# Mutating a minibinder against MntR

The target was the bacterial transcriptional regulator MntR.

Target sequence: MVSSESLEMYLETILLLEKSHGHAHGVEIARELGVSKASVTKAMKKLQTRGFIYKESYGTITLTERGMELSSSIYKKHELIKRYLMHSLNLEESEAEENACRMEHIVTDSFIKAAKTYLESQDILFR

Starting binder sequence: MSSAEAEEVLREFRAAAEAAGYSPERIRRKEEYLRRLAERAERDPELRMRFYFEHRRMMFRIRQ

Co-folded model of the target and the binder:
């Protein structure tokens, strides 16, 4: 669980850097997450082994199709959980956002599926 | 992570959030969350990484 959560944070960080700069480098990832370059190297090896990234020339890291799908899913989970908590539990936005941040890396797929079904039944889903 | 380190990061967030028109209450709640995380992260590298990750995500959303 903990190591899987860390890898998801790395993966989403790669996605956000690509959206902001068009590319991601190991040095950038280390800076953005406040971790050592050695930690990034170790995490990138694990992500590459799992088929989520390619390593390219000059330290460039690129998401694979599977990596893009997973990182996009993680990014979208935050908004889904936030809206679910707001509409199902009447939480204020700031409280729902804090809980969504805490929950998004640990909830099961069946939780996400159920939350999505609920929001669809209420015509609340966006995008 | 140190208190001083966390407060510097929070100043960046506050400036951006104010510029983006976030209400004072919304800003205060998000700062409080990050502060609590930073306190827990004083001796926990994983929580330190989470603090920076959450900050990056918030900044991305503010500036998009």
């Amino acid at each position: 669980m903990v190591s899987s959560e860390s890898l998801e944070m790395y993966l989403e960080t790669i996605l956000l850097l690509e959206k902001s700069h068009g590319h991601a480098h190991g040095v950038e990832i280390a800076r953005e997450l406040g971790v050592s370059k050695a930690s990034v190297t170790k995490a990138m090896k694990k992500l590459q082994t799992r088929g989520f990234i390619y390593k390219e020339s000059y330290g460039t890291i690129t998401l694979t199709e599977r990596g893009m799908e997973l990182s996009s899913s993680i990014y979208k989970k935050h908004e889904l959980i936030k809206r679910y908590l707001m509409h199902s539990l009447n939480l204020e936005e700031s409280e729902a956002e804090e809980n969504a941040c805490r929950m998004e890396h640990i909830v099961t797929d069946s939780f996400i599926k159920a939350a999505k079904t609920y929001l669809e039944s209420q015509d609340i889903l966006f995008r | 992570m140190s208190s001083a380190e966390a407060e510097e990061v929070l100043r960046e967030f506050r400036a951006a959030a104010e510029a983006a028109g976030y209400s004072p209450e919304r800003i205060r709640r998000k700062e409080e969350y990050l502060r609590r995380l930073a306190e827990r992260a004083e001796r926990d590298p994983e929580l330190r990484m989470r603090f920076y990750f959450e900050h990056r995500r918030m900044m991305f959303r503010i500036r998009q």

All structures and binding outcomes described here were computed, not measured.

1. The variant p.Arg57Tyr/p.Arg61Val replaced two binder arginines that hydrogen-bonded to target His78. Arg57 also formed salt bridges with target Glu12 and Glu104, and Arg61 with Glu79 and Glu97. Computed binding went down relative to the starting design, which remained the running best. The variant could not be placed reliably, perhaps because it had lost two positive charges facing an acidic surface.

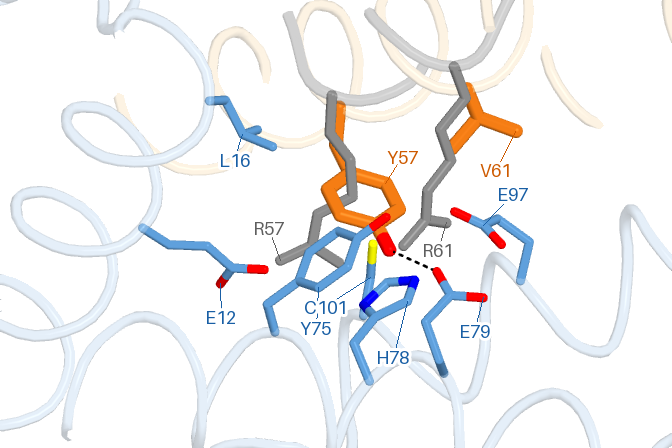
The p.Arg57Tyr/p.Arg61Val sites, with old side chains gray, new ones orange, and target residues including Glu12, His78, Glu79 and Glu97 blue. Here and below, any dashes link polar atoms that lie close in one sampled model; the text goes by what most predictions agree on, which may be fewer bonds.

2. In p.Tyr33Trp/p.Arg40Ala, the binder gave up a tyrosine resting against target Glu98 and an arginine near the like-charged target Arg102. The pair was predicted to be harmless but no improvement, and was not kept. Trp33 lay against target Cys101 and Arg102, while Ala40 made no lasting contact. Another aromatic ring apparently served at position 33, and Arg40 seemed dispensable here.

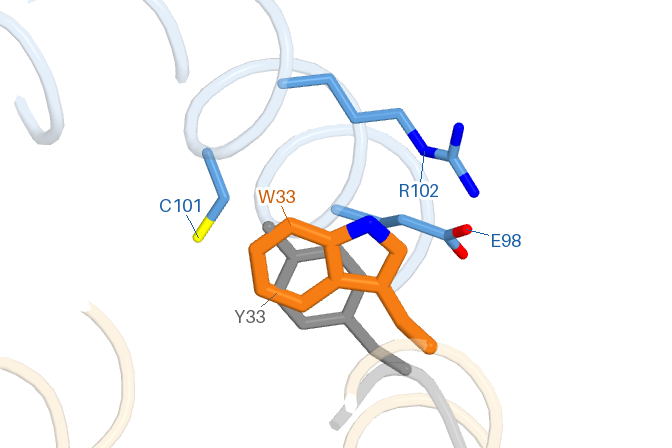
Binder p.Tyr33Trp beside target Glu98, Cys101 and Arg102.

3. Before p.Arg50Trp/p.Tyr52Asn, binder Arg50 paired with target Glu5, touched Met9 and hydrogen-bonded to the Cys101 backbone, while binder Tyr52 covered target Leu33 and Gly34. The modelled interaction got weaker, and the variant was dropped. No dependable arrangement emerged. Losing either the arginine's polar bonds or the tyrosine's broad packing surface could have been responsible.

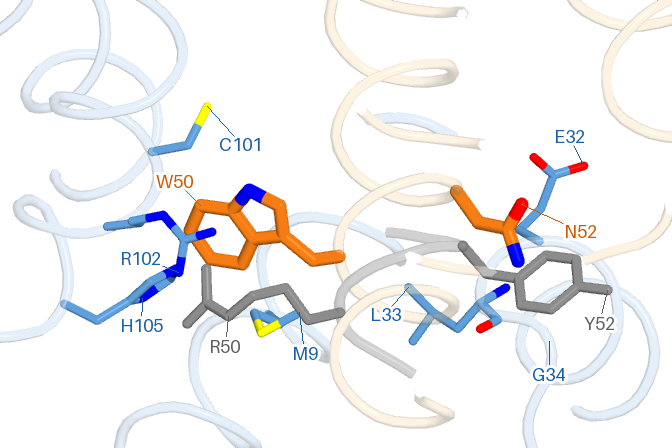
Binder p.Arg50Trp/p.Tyr52Asn with target Met9, Leu33, Gly34 and Cys101.

4. The variant p.Glu46Asn/p.Arg50Ala removed the same arginine and changed binder Glu46, which hydrogen-bonded to target Ser6. It was less likely to bind, by the model, and was set aside. Its position on the target was uncertain. With both a large and a small replacement faring poorly, Arg50's own chemistry seemed to matter, although neither was tested alone.

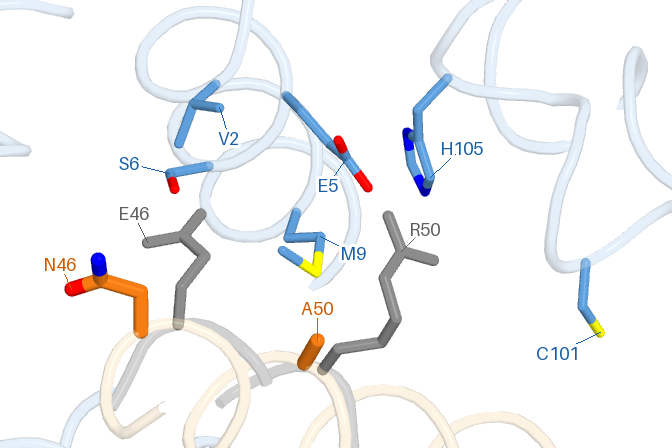
Binder p.Glu46Asn/p.Arg50Ala laid onto the earlier design's pose, near target Glu5, Ser6, Met9 and Cys101.

5. The mutations p.Arg40Val/p.Arg57Lys altered the binder arginine near target Arg102 and the one linking target Glu12, Glu104 and His78. Together they were predicted to be harmful and were discarded. No trustworthy contacts could be assigned. Lysine preserves the charge, so position 57 may need arginine's branched guanidinium group to reach several partners, though Val40 could also have contributed.

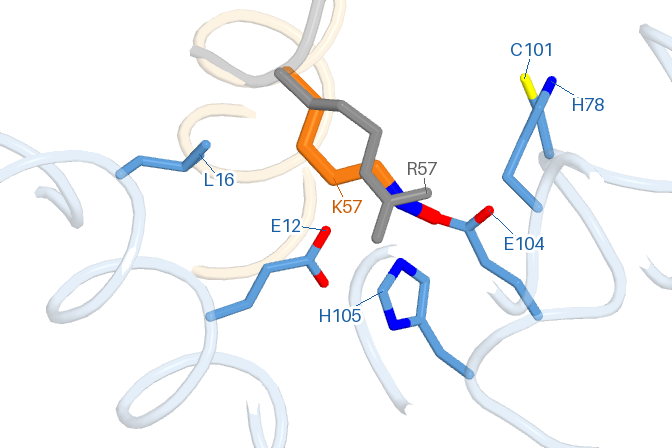
Binder p.Arg57Lys among target Glu12, His78 and Glu104.

6. The single mutation p.Lys30Tyr replaced a binder lysine that formed a salt bridge with target Glu97. Computed binding went up, and this variant became the running best. Tyr30 hydrogen-bonded to target Lys82, Glu93 and Glu97 and lay against Glu93, Ser94 and Glu97. A ring tipped with a hydroxyl probably suited this patch by combining packing with the ability to donate and accept hydrogen bonds. Elsewhere, binder Arg50 shifted its packing from target Met9 to Cys101, and binder Arg61 lost its hydrogen bond to target His78.

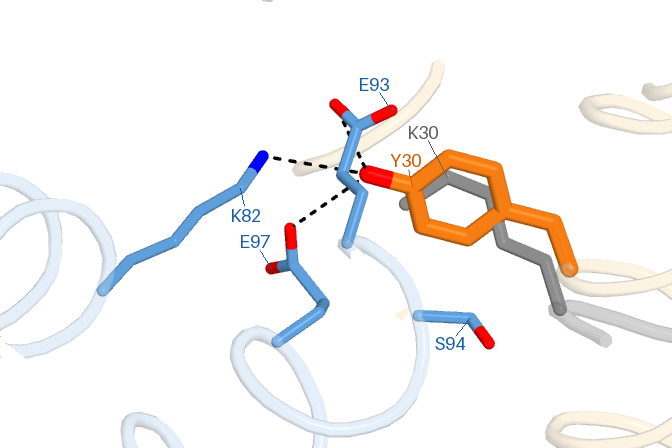
Binder p.Lys30Tyr with target Lys82, Glu93, Ser94 and Glu97.

7. In p.Tyr52Lys/p.Arg57Leu, the binder lost its ring over target Leu33 and Gly34 and its arginine among target Glu12, His78 and Glu104. The changes were expected to hurt and were not carried forward. The complex had no reliable geometry. Leucine cannot form salt bridges, a plausible cause, but the effect of Lys52 could not be separated.

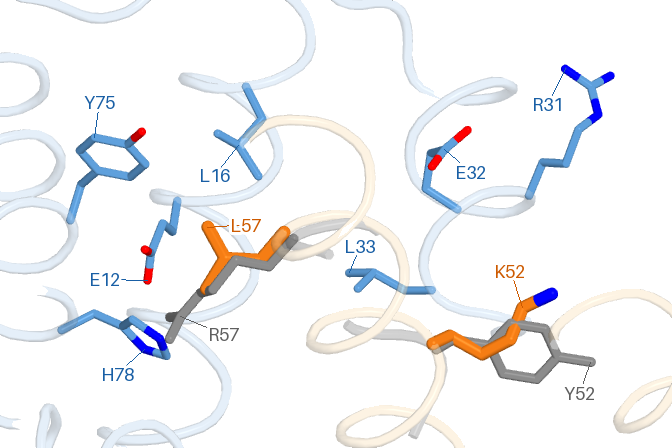
Binder p.Tyr52Lys/p.Arg57Leu near target Glu12, Glu32, Leu33 and His78.

8. The variant p.Tyr52Met/p.Arg61Glu changed the same tyrosine and reversed the charge of binder Arg61, which paired with target Glu79 and Glu97 but sat near Lys82. Computed binding stayed about level, so the running best stood. Met52 retained contact with target Leu33, Glu61 faced the like-charged target Glu79, and binder Tyr30 lost its hydrogen bond to target Glu97. Either Arg61's salt bridges mattered little, or methionine offset their loss.

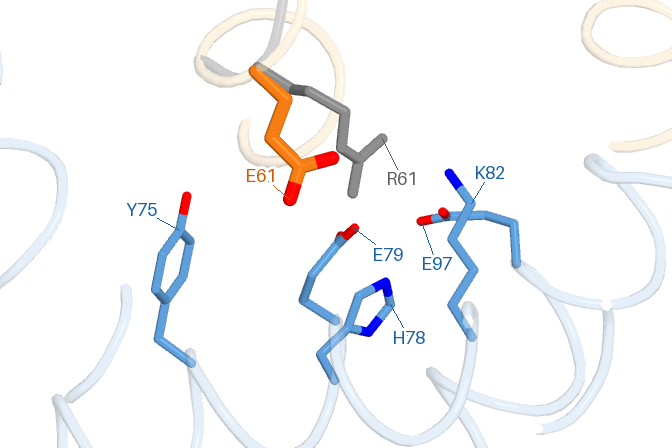
Binder p.Arg61Glu beside target Glu79, Lys82 and Glu97.

9. In p.Leu37Phe/p.Tyr52Met, the tyrosine covering target Leu33 and Gly34 was replaced alongside binder Leu37, which had no persistent target contact. The modelled interaction got stronger, and both mutations entered the running best. Phe37 reached target Cys101, and Met52 rested on target Leu33. Binder Tyr33, Arg50 and Arg57 gained packing against target Glu97, Met9 and Tyr75, respectively. A closer overall fit was a likely explanation, though neither mutation could be credited alone.

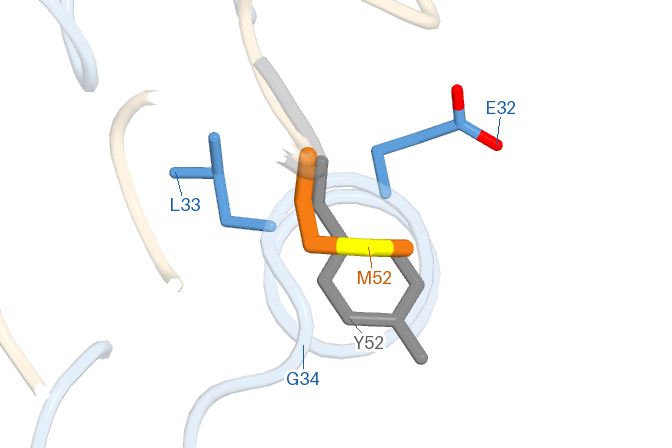
Binder p.Tyr52Met with target Glu32, Leu33 and Gly34.

10. The pair p.Arg50Phe/p.Met58Phe replaced the binder arginine engaging target Glu5, Met9 and Cys101, and a methionine that only grazed target Glu97. Computed binding went down sharply, and the pair was rejected. No convincing placement was found. Phenylalanine can make neither Arg50's salt bridge nor its hydrogen bond, which may explain the loss, along with any crowding at position 58.

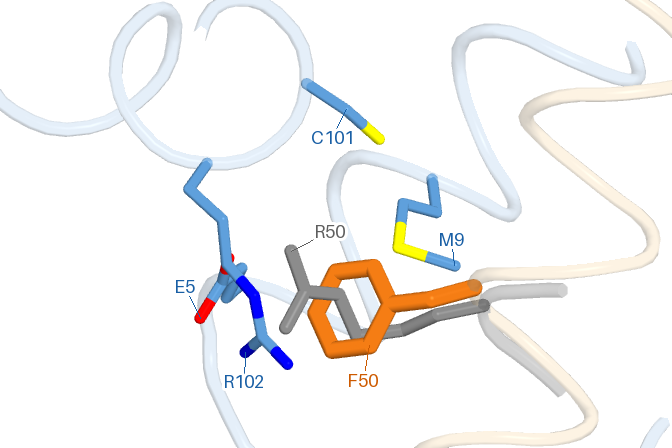
Binder p.Arg50Phe near target Glu5, Met9, Cys101 and Arg102.

11. The variant p.Phe53Tyr/p.Arg61Trp added a hydroxyl to the binder ring lying against target Met9, Glu12 and Leu33, and removed the arginine bridging target Glu79 and Glu97. By the model it was far less likely to bind, and it was not retained. Its contacts could not be established. Burying a hydroxyl in a partly nonpolar site, or fitting a bulky tryptophan at position 61, may have been costly.

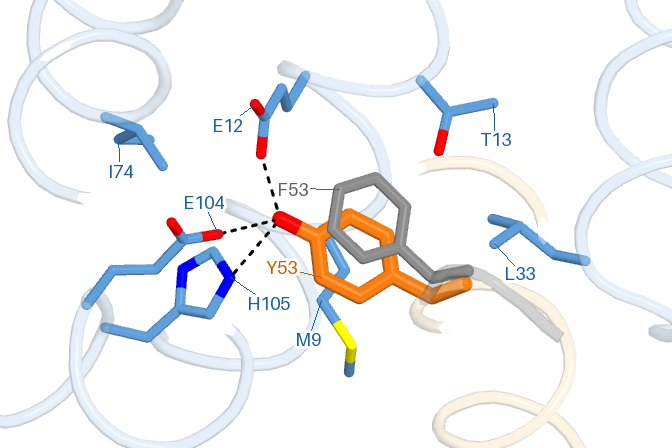
Binder p.Phe53Tyr among target Met9, Glu12, Thr13 and Leu33.

12. In p.Glu54Ala/p.Arg61Glu, that bridging arginine changed together with binder Glu54, which touched target Cys101 near the like-charged Glu97. The combination was predicted to be harmful, leaving the running best unchanged. Ala54 scarcely reached Cys101, and Glu61 hydrogen-bonded to target Tyr75 but lay near Glu79. Binder Phe37 lost contact with target Cys101, while binder Arg57 traded target Glu104 for Glu79. Thinner packing around Cys101 may have added to the charge repulsion.

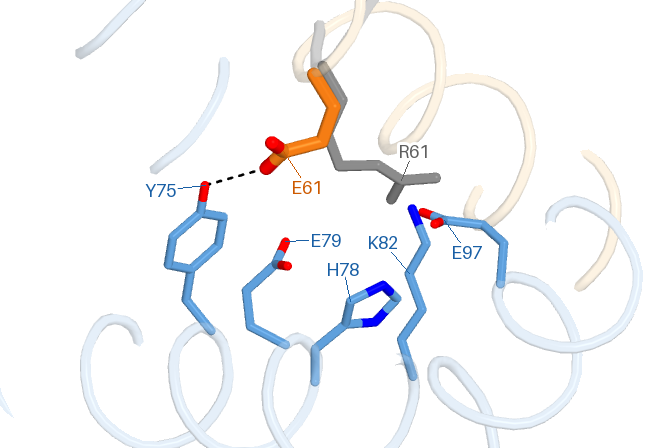
Binder p.Arg61Glu with target Tyr75, His78 and Glu79.

13. The mutations p.Phe53Leu/p.Arg63Glu affected the binder ring against target Met9, Glu12 and Leu33, and an arginine with no regular target partner. They were predicted to be helpful and gave the new running best. Leu53 still touched Met9 and Glu12, and Glu63 hydrogen-bonded to target Ser20. Binder Met52 and Arg56 gained packing against target Glu32 and Leu16, respectively, although binder Arg57 left target Tyr75. The benefit could have come from the new bond, from a smaller side chain letting the helix settle, or from both.

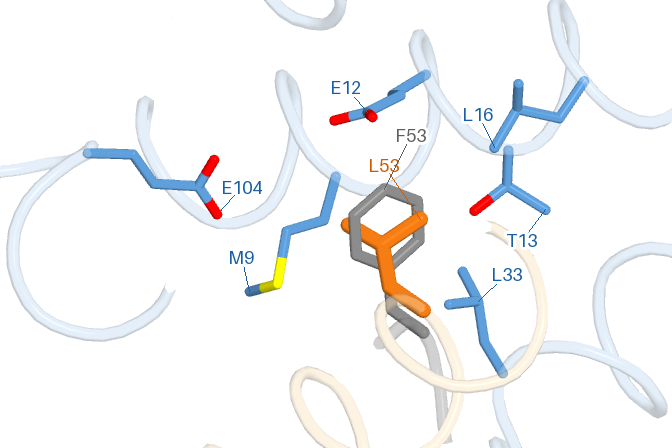
Binder p.Phe53Leu among target Met9, Glu12, Leu16 and Leu33.

14. The mutation p.Met58Leu changed a binder methionine that now made no consistent target contact. The modelled interaction was essentially unchanged, and methionine was kept. Leu58 leaned against target Glu97, but a nonpolar contact with this charged residue apparently added little.

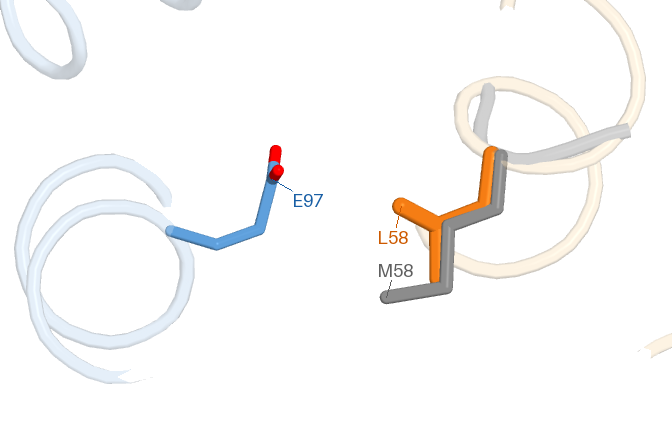
Binder p.Met58Leu beside target Glu97.

15. Before p.Arg36Asn/p.Arg48Val, binder Arg36 formed a salt bridge with target Glu98, and binder Arg48 lay against the target loop at Gly34, hydrogen-bonding to its backbone. The pair was expected to hurt badly and was dropped. The binder's placement became unreliable. The shorter, uncharged side chains probably could not maintain these two separate attachments.

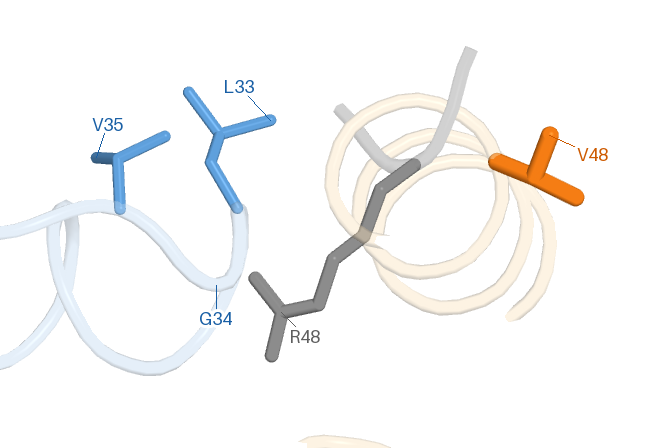
Binder p.Arg48Val laid onto the earlier design's pose, beside target Leu33, Gly34 and Val35.

16. The variant p.Arg40Tyr/p.Phe60Met replaced the binder arginine near target Arg102 and a ring spanning target Leu16, Lys19 and Tyr75. The modelled interaction got much weaker, and neither mutation was kept. Tyr40 only brushed Arg102, Met60 reached Leu16 and Lys19 but not Tyr75, and binder Glu63 lost its bond to target Ser20. Since position 40 had tolerated alanine, losing Phe60 seemed the likelier cause, although a penalty from Tyr40 remained possible.

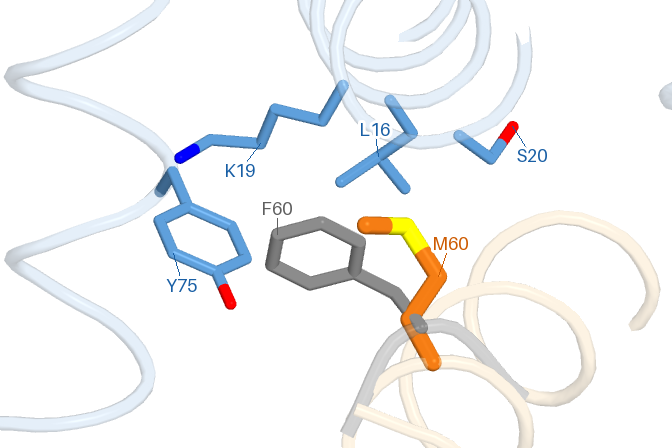
Binder p.Phe60Met with target Leu16, Lys19, Ser20 and Tyr75.

17. The mutation p.Tyr33Gly removed a binder side chain lying across target Glu97 and Glu98. It was predicted to be very harmful and was rejected. Gly33 made only glancing contact with target Ser94. Binder Tyr30 lost hydrogen bonds to target Lys82 and Glu97, and binder Arg36 lost its salt bridge to target Glu98, which binder Phe37 and Arg40 now contacted. The ring probably supported its neighbours, and glycine may also have loosened the helix.

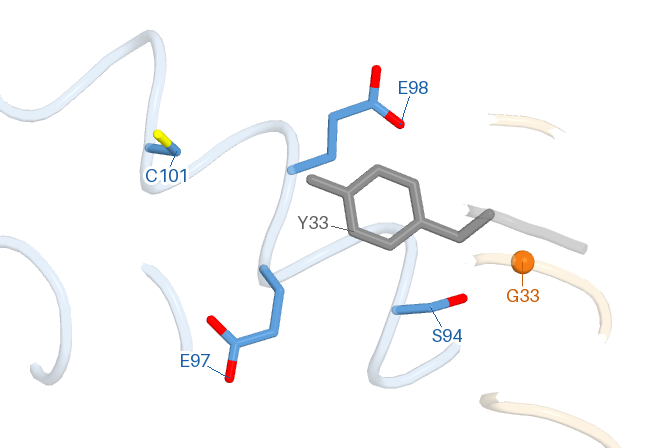
Binder p.Tyr33Gly near target Ser94, Glu97, Glu98 and Cys101.

The best design overall was variant 13, carrying p.Lys30Tyr/p.Leu37Phe/p.Tyr52Met/p.Phe53Leu/p.Arg63Glu. Its interface was modelled with confidence, and its computed binding was far stronger than that of the starting design.

Final binder sequence: MSSAEAEEVLREFRAAAEAAGYSPERIRRYEEYLRRFAERAERDPELRMRFMLEHRRMMFRIEQ

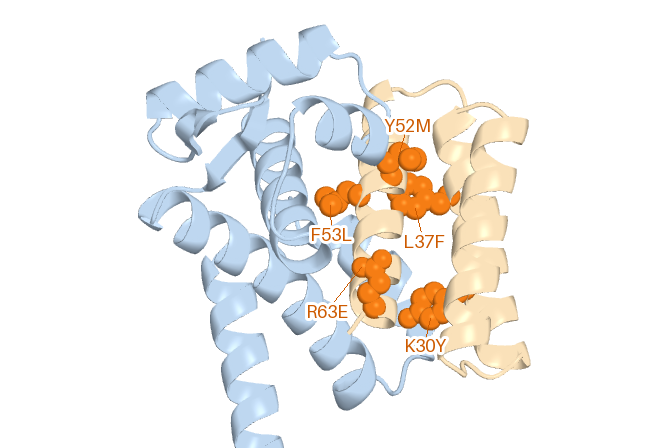
The final complex, with the target pale blue, the binder pale orange and side chains that differ from the start as orange spheres.

The predictions favored a binder that met MntR's glutamate-rich surface with arginines and packing side chains on two helices. On the binder's second helix, they favored tyrosine at position 30, bonding to target Lys82, Glu93 and Glu97, and an aromatic ring at 33. Single mutations supported the importance of both positions. Phe37, against target Cys101, belonged to a favorable pair.

On the third helix, where the evidence came mostly from paired mutations, the predictions favored binder Arg50 facing target Glu5 and binder Arg57 between target Glu12 and Glu104. They also favored moderately sized nonpolar side chains at binder positions 52 and 53, phenylalanine at 60, and glutamate at 63 within reach of target Ser20. Binder positions 40, 58 and 61 each tolerated a substitution in at least one setting. The changes to avoid, by the model, were glycine at 33, replacing Arg50 or Arg57, removing Arg36 and Arg48 together, enlarging 53 and 61 together, and pairing Ala54 with Glu61 or Tyr40 with Met60.